# Tuning a nanobody against a DUF3168 protein

The target is a DUF3168 domain-containing protein from Pseudomonadota, and the sequence used here may be just one domain of it.

Target sequence: MSAERSFHAALLAGLRAGLGAQVNAIVQGPSATAAAPYVELGELLAGDWSTKDAAGRELRSLVLIRDGSDVPDRAQALGDAAEAALSSLGPALGDWRLVSLVLIRRRLVRERPGWLVLLEHRARLLAG

Starting nanobody (VHH): QVQLQESGGGLVQPGGSLRLSCAASGSTFSENIMGWYRQAPGKQRELVAAIFPNGNTHYADSVKGRFTISRDNAKNTVYLQMNSLKPEDTAVYYCTAISISTGKEYWGQGTQVTVSS

Modelled complex:
């Protein structure tokens, strides 16, 4: 399994374990029908991160958390839960080793109605 | 495929304790996120606790400090120690396994926990 597929599966597993009971859906890509609160796995960008001795990939992931409340408290709490769950991933992801998973950026965005929390992470994986 | 079998449910008085067990059969137990969900009549299922392969745990706010999840990889078993039980803990408790490598979810059949005088 590719690093991209392995990491995508791990994101899904972690978000389900950490937030599955608190959200109406965890969707892979945009959804016209998901009811807030929900989590969306956004685009996954991939680049080479190979070392001399091992194949490697650097991945950029985007997790979007939408909540319909007038205040941001639940969206922020879901963002906290998502960060905690993702920080518990690894180090083994199938045939890949998760060397690092770093939060690059977290944003709180007012939507009408509701609130959006965006989590951008950088993952670095080595084969073996 | 993974098969999960819960045990340890029953009737208990408020303030009492129960220990749920879930035996897993099938593939690589140590690589799964193990967890417990519960569903009360007329309500949606909710996460109670999860334990990751690295040993980190996550709990619902309603059970923090009262419930403890643990795993024994040698016995392919996950446990939920439930202390200071309240009537609102009454539910069917389901064992879950989530494969980190595939994202697939597996569910047990459930065990009833009833907290009543």
């Amino acid at each position: 399994m590719s690093a991209e597929r392995s990491f995508h599966a791990a994101l899904l597993a972690g978000l389900r374990a950490g937030l599955g009971a608190q959200v109406n859906a965890i969707v892979q890509g945009p959804s016209a029908t998901a009811a807030a609160p929900y989590v969306e796995l956004g685009e996954l960008l991939a680049g080479d991160w190979s070392t001399k001795d091992a194949a490697g990939r650097e991945l950029r992931s985007l997790v979007l958390i939408r909540d319909g409340s007038d205040v941001p408290d639940r969206a922020q709490a879901l963002g906290d839960a998502a960060e905690a769950a993702l920080s518990s991933l690894g180090p083994a992801l199938g045939d890949w080793r998760l060397v690092s998973l770093v939060l690059i950026r977290r944003r709180l965005v007012r939507e009408r109605p509701g609130w959006l929390v965006l989590l951008e992470h950088r993952a670095r994986l080595l084969a073996g | 495929q993974v098969q999960l079998q819960e045990s340890g449910g029953g009737l208990v008085q408020p303030g009492g304790s129960l220990r749920l067990s879930c035996a897993a059969s099938g593939s690589t137990f140590s690589e799964n996120i193990m967890g417990w969900y519960r569903q009360a009549p007329g309500k949606q299922r909710e996460l109670v606790a999860a334990i990751f392969p690295n040993g980190n745990t996550h709990y619902a706010d309603s059970v923090k400090g009262r419930f403890t999840i643990s795993r024994d990889n040698a016995k392919n078993t996950v446990y939920l120690q439930m202390n200071s039980l309240k009537p609102e803990d009454t539910a069917v408790y389901y064992c879950t396994a989530i494969s980190i490598s595939t994202g697939k979810e597996y569910w047990g059949q459930g065990t009833q926990v009833t907290v009543s005088s």

The site lay on two helical stretches of the target, roughly Arg5 to Leu19 and Ala84 to Ser88, and their neighbouring loops. It was rich in alanine and glycine, small residues that leave the backbone accessible. Numbering is sequential along each chain and follows no antibody scheme.

At the start, the binder's Ile33, Ile98 and Ile100 rested on alanines of the first helix, while its Phe52, Asn54 and His58 met the second around target Ser88. Framework Tyr37 of the binder hydrogen-bonded to the backbone of target Arg16.

All structures and outcomes here are computational predictions, and none comes from an assay. Each variant made one change to the running best and was compared with it.

## 1. G103A

The binder's Gly103, in CDR3, hydrogen-bonded through its backbone to target Arg16. With alanine in its place, predicted affinity rose, and the variant became the running best.

Ala103 kept that bond and added packing against target Leu12 and Ala13. Its methyl group probably filled a small nonpolar space that glycine had left empty.

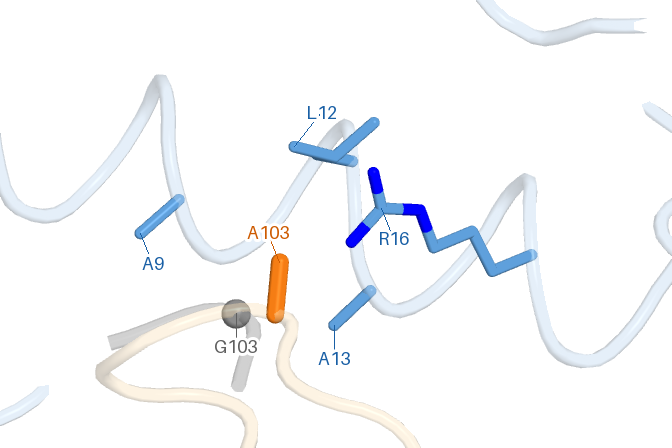
G103A is shown near target Ala9, Leu12, Ala13 and Arg16, with the old side chain gray, the new one orange and target residues blue. Throughout, dashed lines are the polar contacts of just the one model drawn; the text counts only contacts that most of the models share.

## 2. H58I

In CDR2, His58 lay against target Ala84 and hydrogen-bonded to target Ser88. The isoleucine variant outperformed the running best in silico and replaced it.

Ile58 gave up the hydrogen bond and packed on target Ala85, while the binder's Asn56 settled against Ser88. The new packing apparently outweighed the lost bond, so a polar contact is not automatically worth keeping.

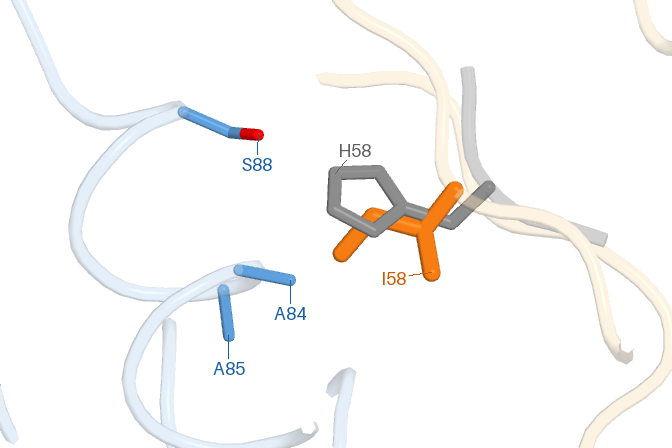
H58I is shown with target Ala84, Ala85 and Ser88.

## 3. F52L

The ring of Phe52, also in CDR2, covered target Ala85, Ser88 and Leu89. Substituting leucine was predicted to be severely damaging, and phenylalanine stayed.

The variant could not be placed reliably on the target, leaving no contacts to interpret. Leucine is hydrophobic too, so the ring's size and flat shape may have been what mattered.

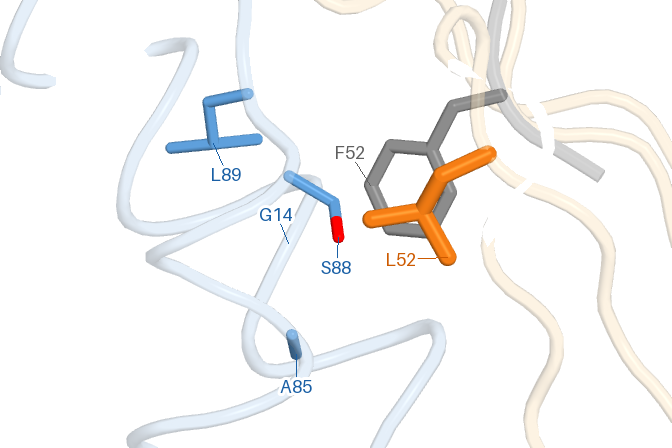
F52L is shown with target Gly14, Ala85, Ser88 and Leu89.

## 4. I98L

Ile98 of CDR3 touched target Ala13, Arg16 and Ala17. When it became its isomer leucine, predicted affinity fell sharply, and the change was dropped.

Leu98 reached only Ala13. The binder's Tyr37 also lost its hydrogen bonds to the backbone of target Arg16 and Ala17, and its contact with target Ala21. Gains at binder Asn56, Ile100 and Ala103 did not compensate. Isoleucine branches closer to the backbone than leucine, and that shape probably fitted the helix better.

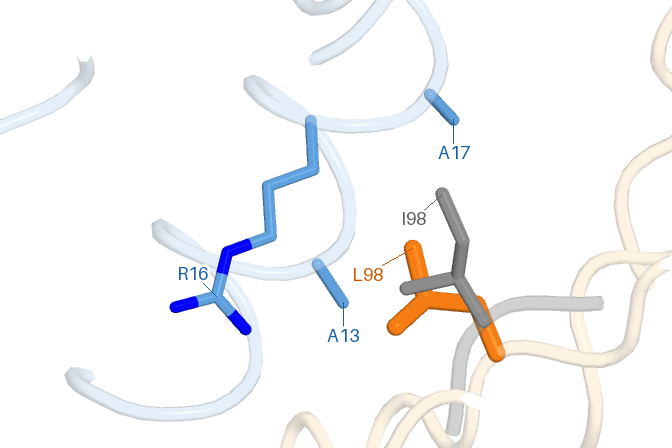
I98L is shown with target Ala13, Arg16 and Ala17.

## 5. F52S

This change put a small, polar serine in place of Phe52, the CDR2 residue resting on target Ala85, Ser88 and Leu89. The variant ranked far worse and was discarded.

As with leucine, no trustworthy binding arrangement emerged. This supported the idea that the ring helped seat the nanobody.

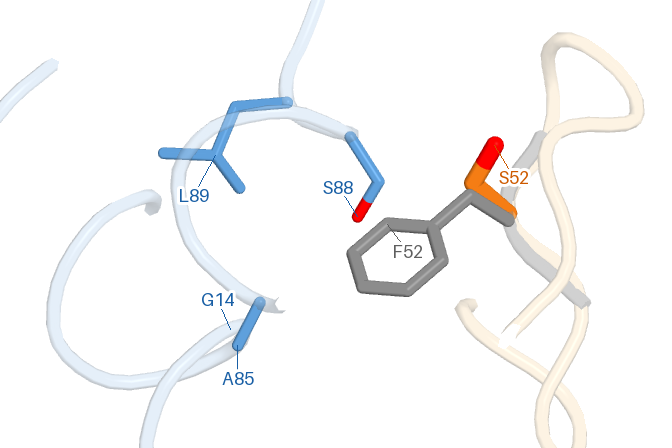
F52S is shown with target Gly14, Ala85, Ser88 and Leu89.

## 6. I58N

Ile58, whose contact was with target Ala85, was changed to asparagine. Predicted affinity was higher, making this the new running best.

The nanobody shifted on the target. Asn58 hydrogen-bonded to target Gln22 and the backbone of target Ala17 and Gly18, and also packed on Gly18. The binder's Leu47 gained contact with target Gly20 and Ala21, and its Ala50 with Ala17, while Tyr37 lost its hold on target Arg16, Ala17 and Ala21.

A short amide suits the end of a helix, where backbone carbonyls often lack partners. The benefit likely came from these bonds and the new seating together.

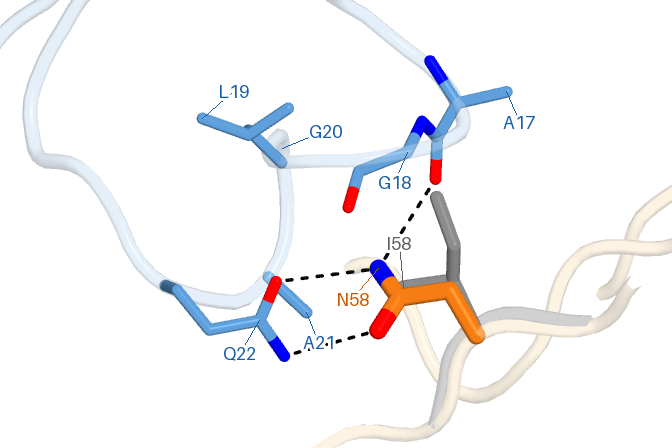
I58N is shown with target Ala17 through Gln22, the old binder laid onto the new pose.

## 7. K104E

Lys104 in CDR3 had no lasting contact with the target. Reversing its charge with glutamate left predicted affinity about level, and lysine was retained.

Glu104 found no steady partner either, which probably explains why the charge made so little difference.

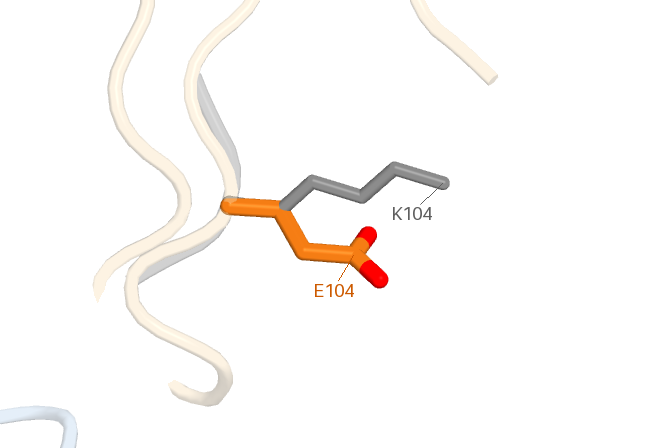
K104E is shown with no target residue close enough to be drawn.

## 8. F52Y

In the shifted pose, Phe52 spanned both helices, touching target Gly14, Ala17, Gly18, Ala85 and Ser88. Tyrosine added just a hydroxyl, and the variant underperformed badly in silico, so it was set aside.

Tyr52 hydrogen-bonded to the backbone of Gly14 and Gly18 and still packed on the other three. However, binder Asn54 lost its bond to Ser88, and binder Asn58 its bond to target Gln22. Making room for the hydroxyl may have pulled these neighbours out of line. With leucine and serine also faring poorly, the site seemed to favor a plain aromatic ring.

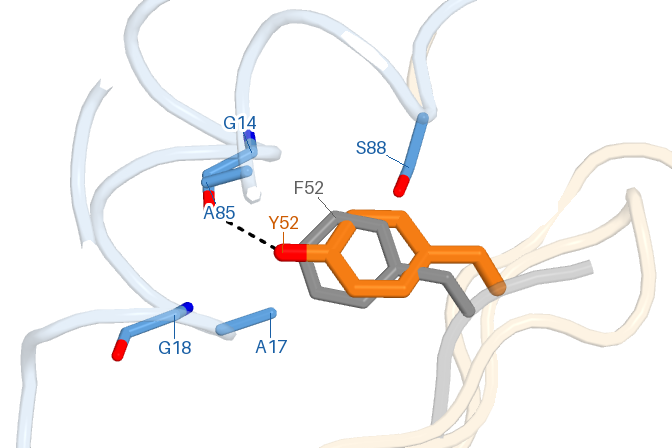
F52Y is shown with target Gly14, Ala17, Gly18, Ala85 and Ser88.

## 9. S101A

Ser101 of CDR3 leaned on target Leu93. Alanine was predicted to be tolerated but offered no clear gain, so the running best stood.

Ala101 made the same contact, suggesting that the serine hydroxyl contributed little.

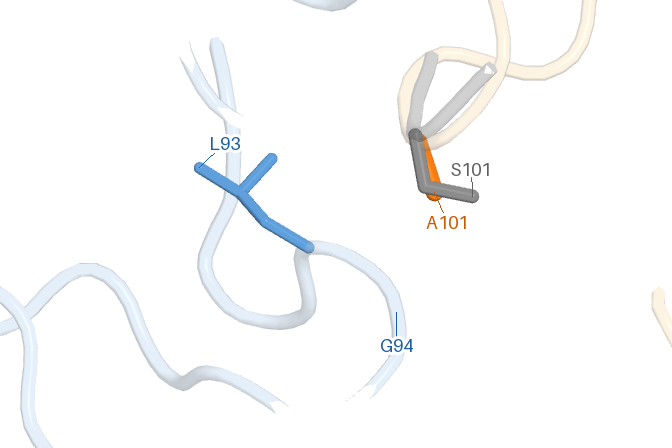
S101A is shown with target Leu93 and Gly94.

## 10. A103L

Ala103, by now in contact with target Ala9 and Leu12, was enlarged to leucine. Predicted affinity fell steeply, and alanine was kept.

Leu103 touched both residues and target Ala13 as well, so the contacts alone do not explain the loss. Since alanine had also surpassed glycine, the space plausibly held a methyl group but little more.

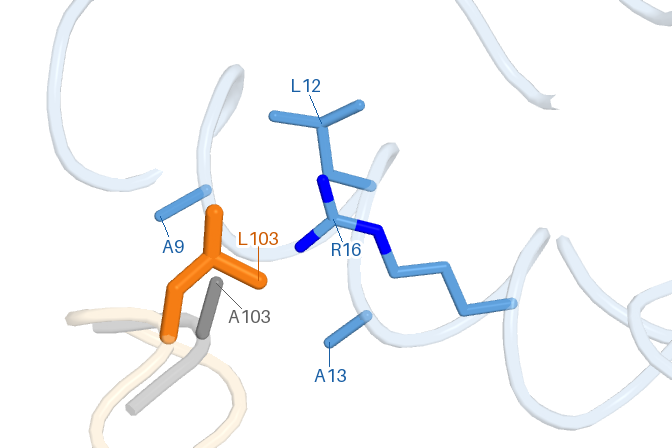
A103L is shown with target Ala9, Leu12, Ala13 and Arg16.

## 11. A50F

Ala50 in CDR2 sat against target Ala17. With phenylalanine there, the design ranked worse and was not carried forward.

Phe50 still touched only Ala17. The ring found no additional partner and may have crowded an already close fit.

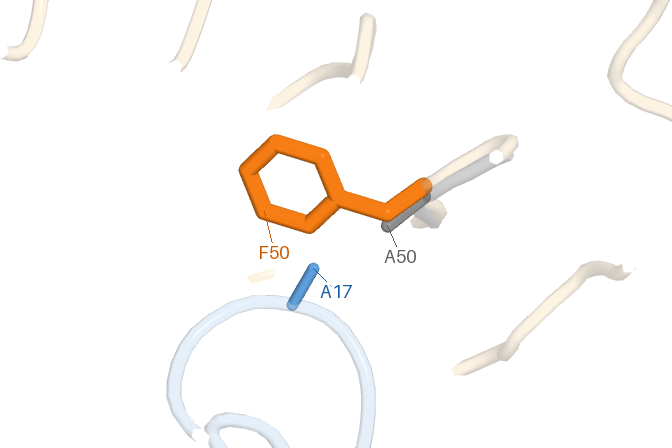
A50F is shown with target Ala17.

## 12. I100W

Ile100 in CDR3 packed on target Ala10 and shared a backbone-to-backbone hydrogen bond with it. Predicted affinity was much lower with tryptophan, which was not adopted.

Trp100 preserved both interactions and extended to target Leu89 and Leu93. Reaching more hydrophobic surface was not enough, perhaps because the large double ring fitted awkwardly between the helix and the loop.

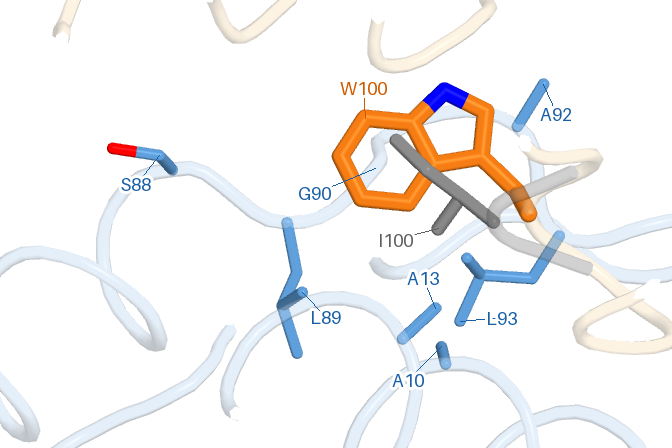
I100W is shown with target Ala10, Ala13, Ser88, Leu89 and Leu93.

## 13. S99L

Ser99 of CDR3 only grazed target Ala13. Changing it to leucine was predicted to be advantageous, and this variant took over as the running best.

Leu99 had no consistent target contact, so the interface does not account for the gain. An effect on the shape of CDR3 is possible but speculative.

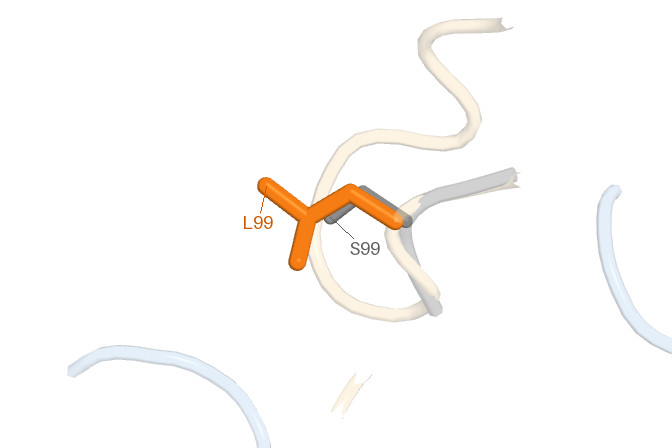
S99L is shown with no target residue near enough to be drawn.

## 14. E105M

Glu105 in CDR3 made only glancing contact with target Arg16. The methionine variant ranked about the same, and glutamate remained.

Met105 did not engage the target steadily. Any attraction between the glutamate and the arginine had apparently counted for little.

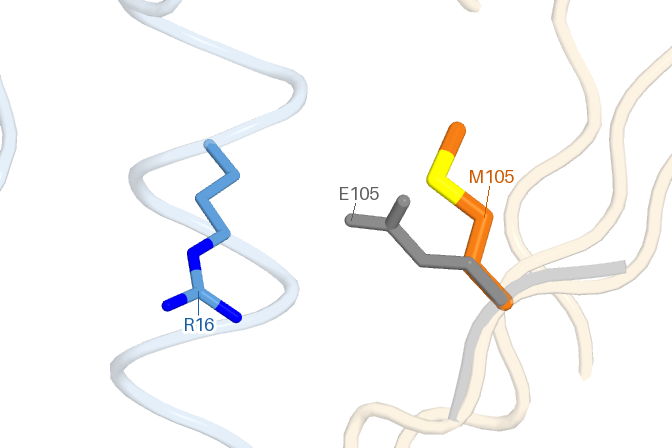
E105M is shown with target Arg16.

## 15. I100F

Ile100, with its packing and backbone bond to target Ala10, was next exchanged for phenylalanine. This variant underperformed in silico, leaving the running best unchanged.

Like tryptophan, Phe100 kept the Ala10 interactions and reached target Leu89 and Leu93. The penalty was milder with the smaller ring, consistent with limited room at this position.

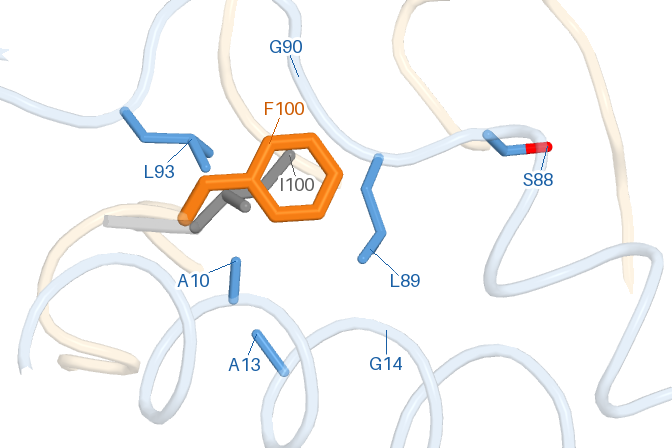
I100F is shown with target Ala10, Ala13, Leu89 and Leu93.

## 16. N58Y

Asn58 in CDR2 hydrogen-bonded to target Gln22 and the backbone of target Ala17 and Gly18. Tyrosine was predicted to be highly damaging, so asparagine stayed.

Tyr58 packed on Gly18 and target Ala85 and bonded to the Ala85 backbone, but the original hydrogen bonds were gone. Binder Phe52 also lost touch with Gly18, and binder Tyr59 lost its backbone bond to Gln22. The long ring probably could not reproduce the short amide's network.

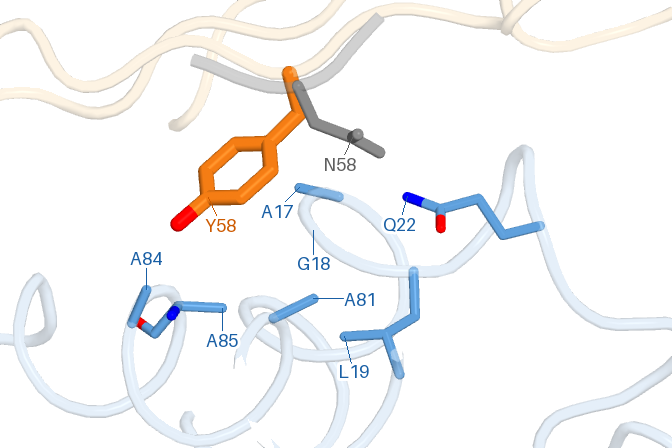
N58Y is shown with target Ala17, Gly18, Gln22, Ala84 and Ala85.

## 17. I100G

Glycine removed the side chain of Ile100, which rested on target Ala10 beside their shared backbone bond. Predicted affinity fell, and isoleucine was retained.

Gly100 kept the bond but lost the packing, and may have loosened the loop. Together with the aromatic variants, this suggested a preference for a medium-sized aliphatic side chain.

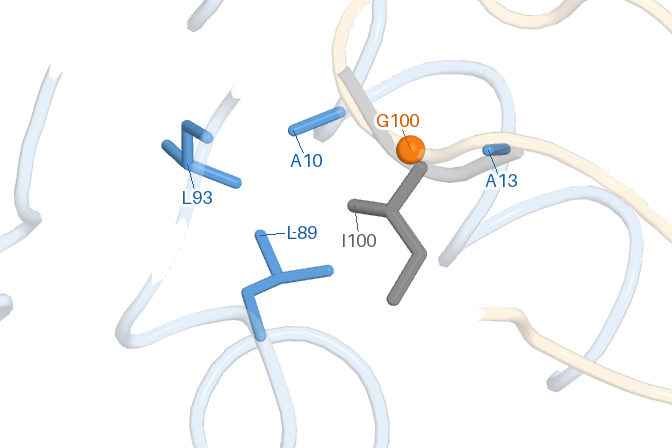
I100G is shown with target Ala10, Ala13, Leu89 and Leu93.

## The resulting design

The overall best was variant 13, carrying G103A, S99L and H58N, the last reached by way of isoleucine. It ranked far better than the starting nanobody, and its interface was predicted with confidence.

Final sequence: QVQLQESGGGLVQPGGSLRLSCAASGSTFSENIMGWYRQAPGKQRELVAAIFPNGNTNYADSVKGRFTISRDNAKNTVYLQMNSLKPEDTAVYYCTAILISTAKEYWGQGTQVTVSS

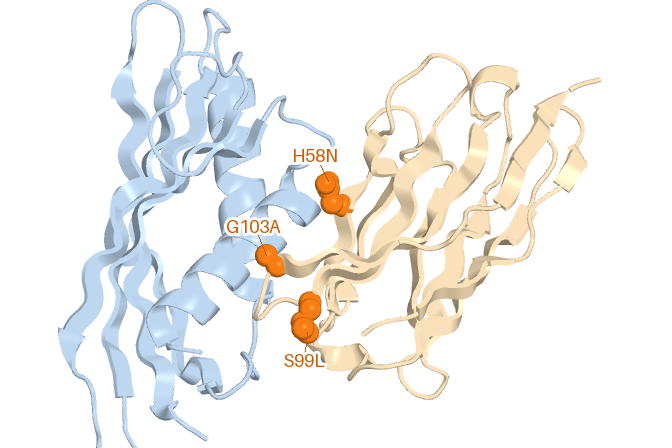
The final complex is shown with the target pale blue, the binder pale orange and the side chains that differ from the start as orange spheres.

## What this target wants from a binder

The predictions favored close-fitting side chains on this surface of small residues. In CDR2, that meant Phe52 bridging the two helices, a small Ala50 against target Ala17, and Asn58 bonding to target Gln22 and the backbone of target Ala17 and Gly18. The binder's Asn54 and Asn56, never varied, supplied hydrogen bonds to target Ser88.

In CDR3, they favored Ile98 on target Ala13, Ile100 with its packing and backbone bond at target Ala10, and Ala103 beside target Ala9. Leu99 helped for reasons that remained unclear, while binder positions 101, 104 and 105 tolerated the changes tried.

The predictions argued against bulky side chains at binder positions 50, 58, 100 and 103, against glycine at 100 and 103, and against even conservative replacements of Phe52 or Ile98. Extra contacts often accompanied lower predicted affinity, so a change was best judged by its fit and by what it did to its neighbours.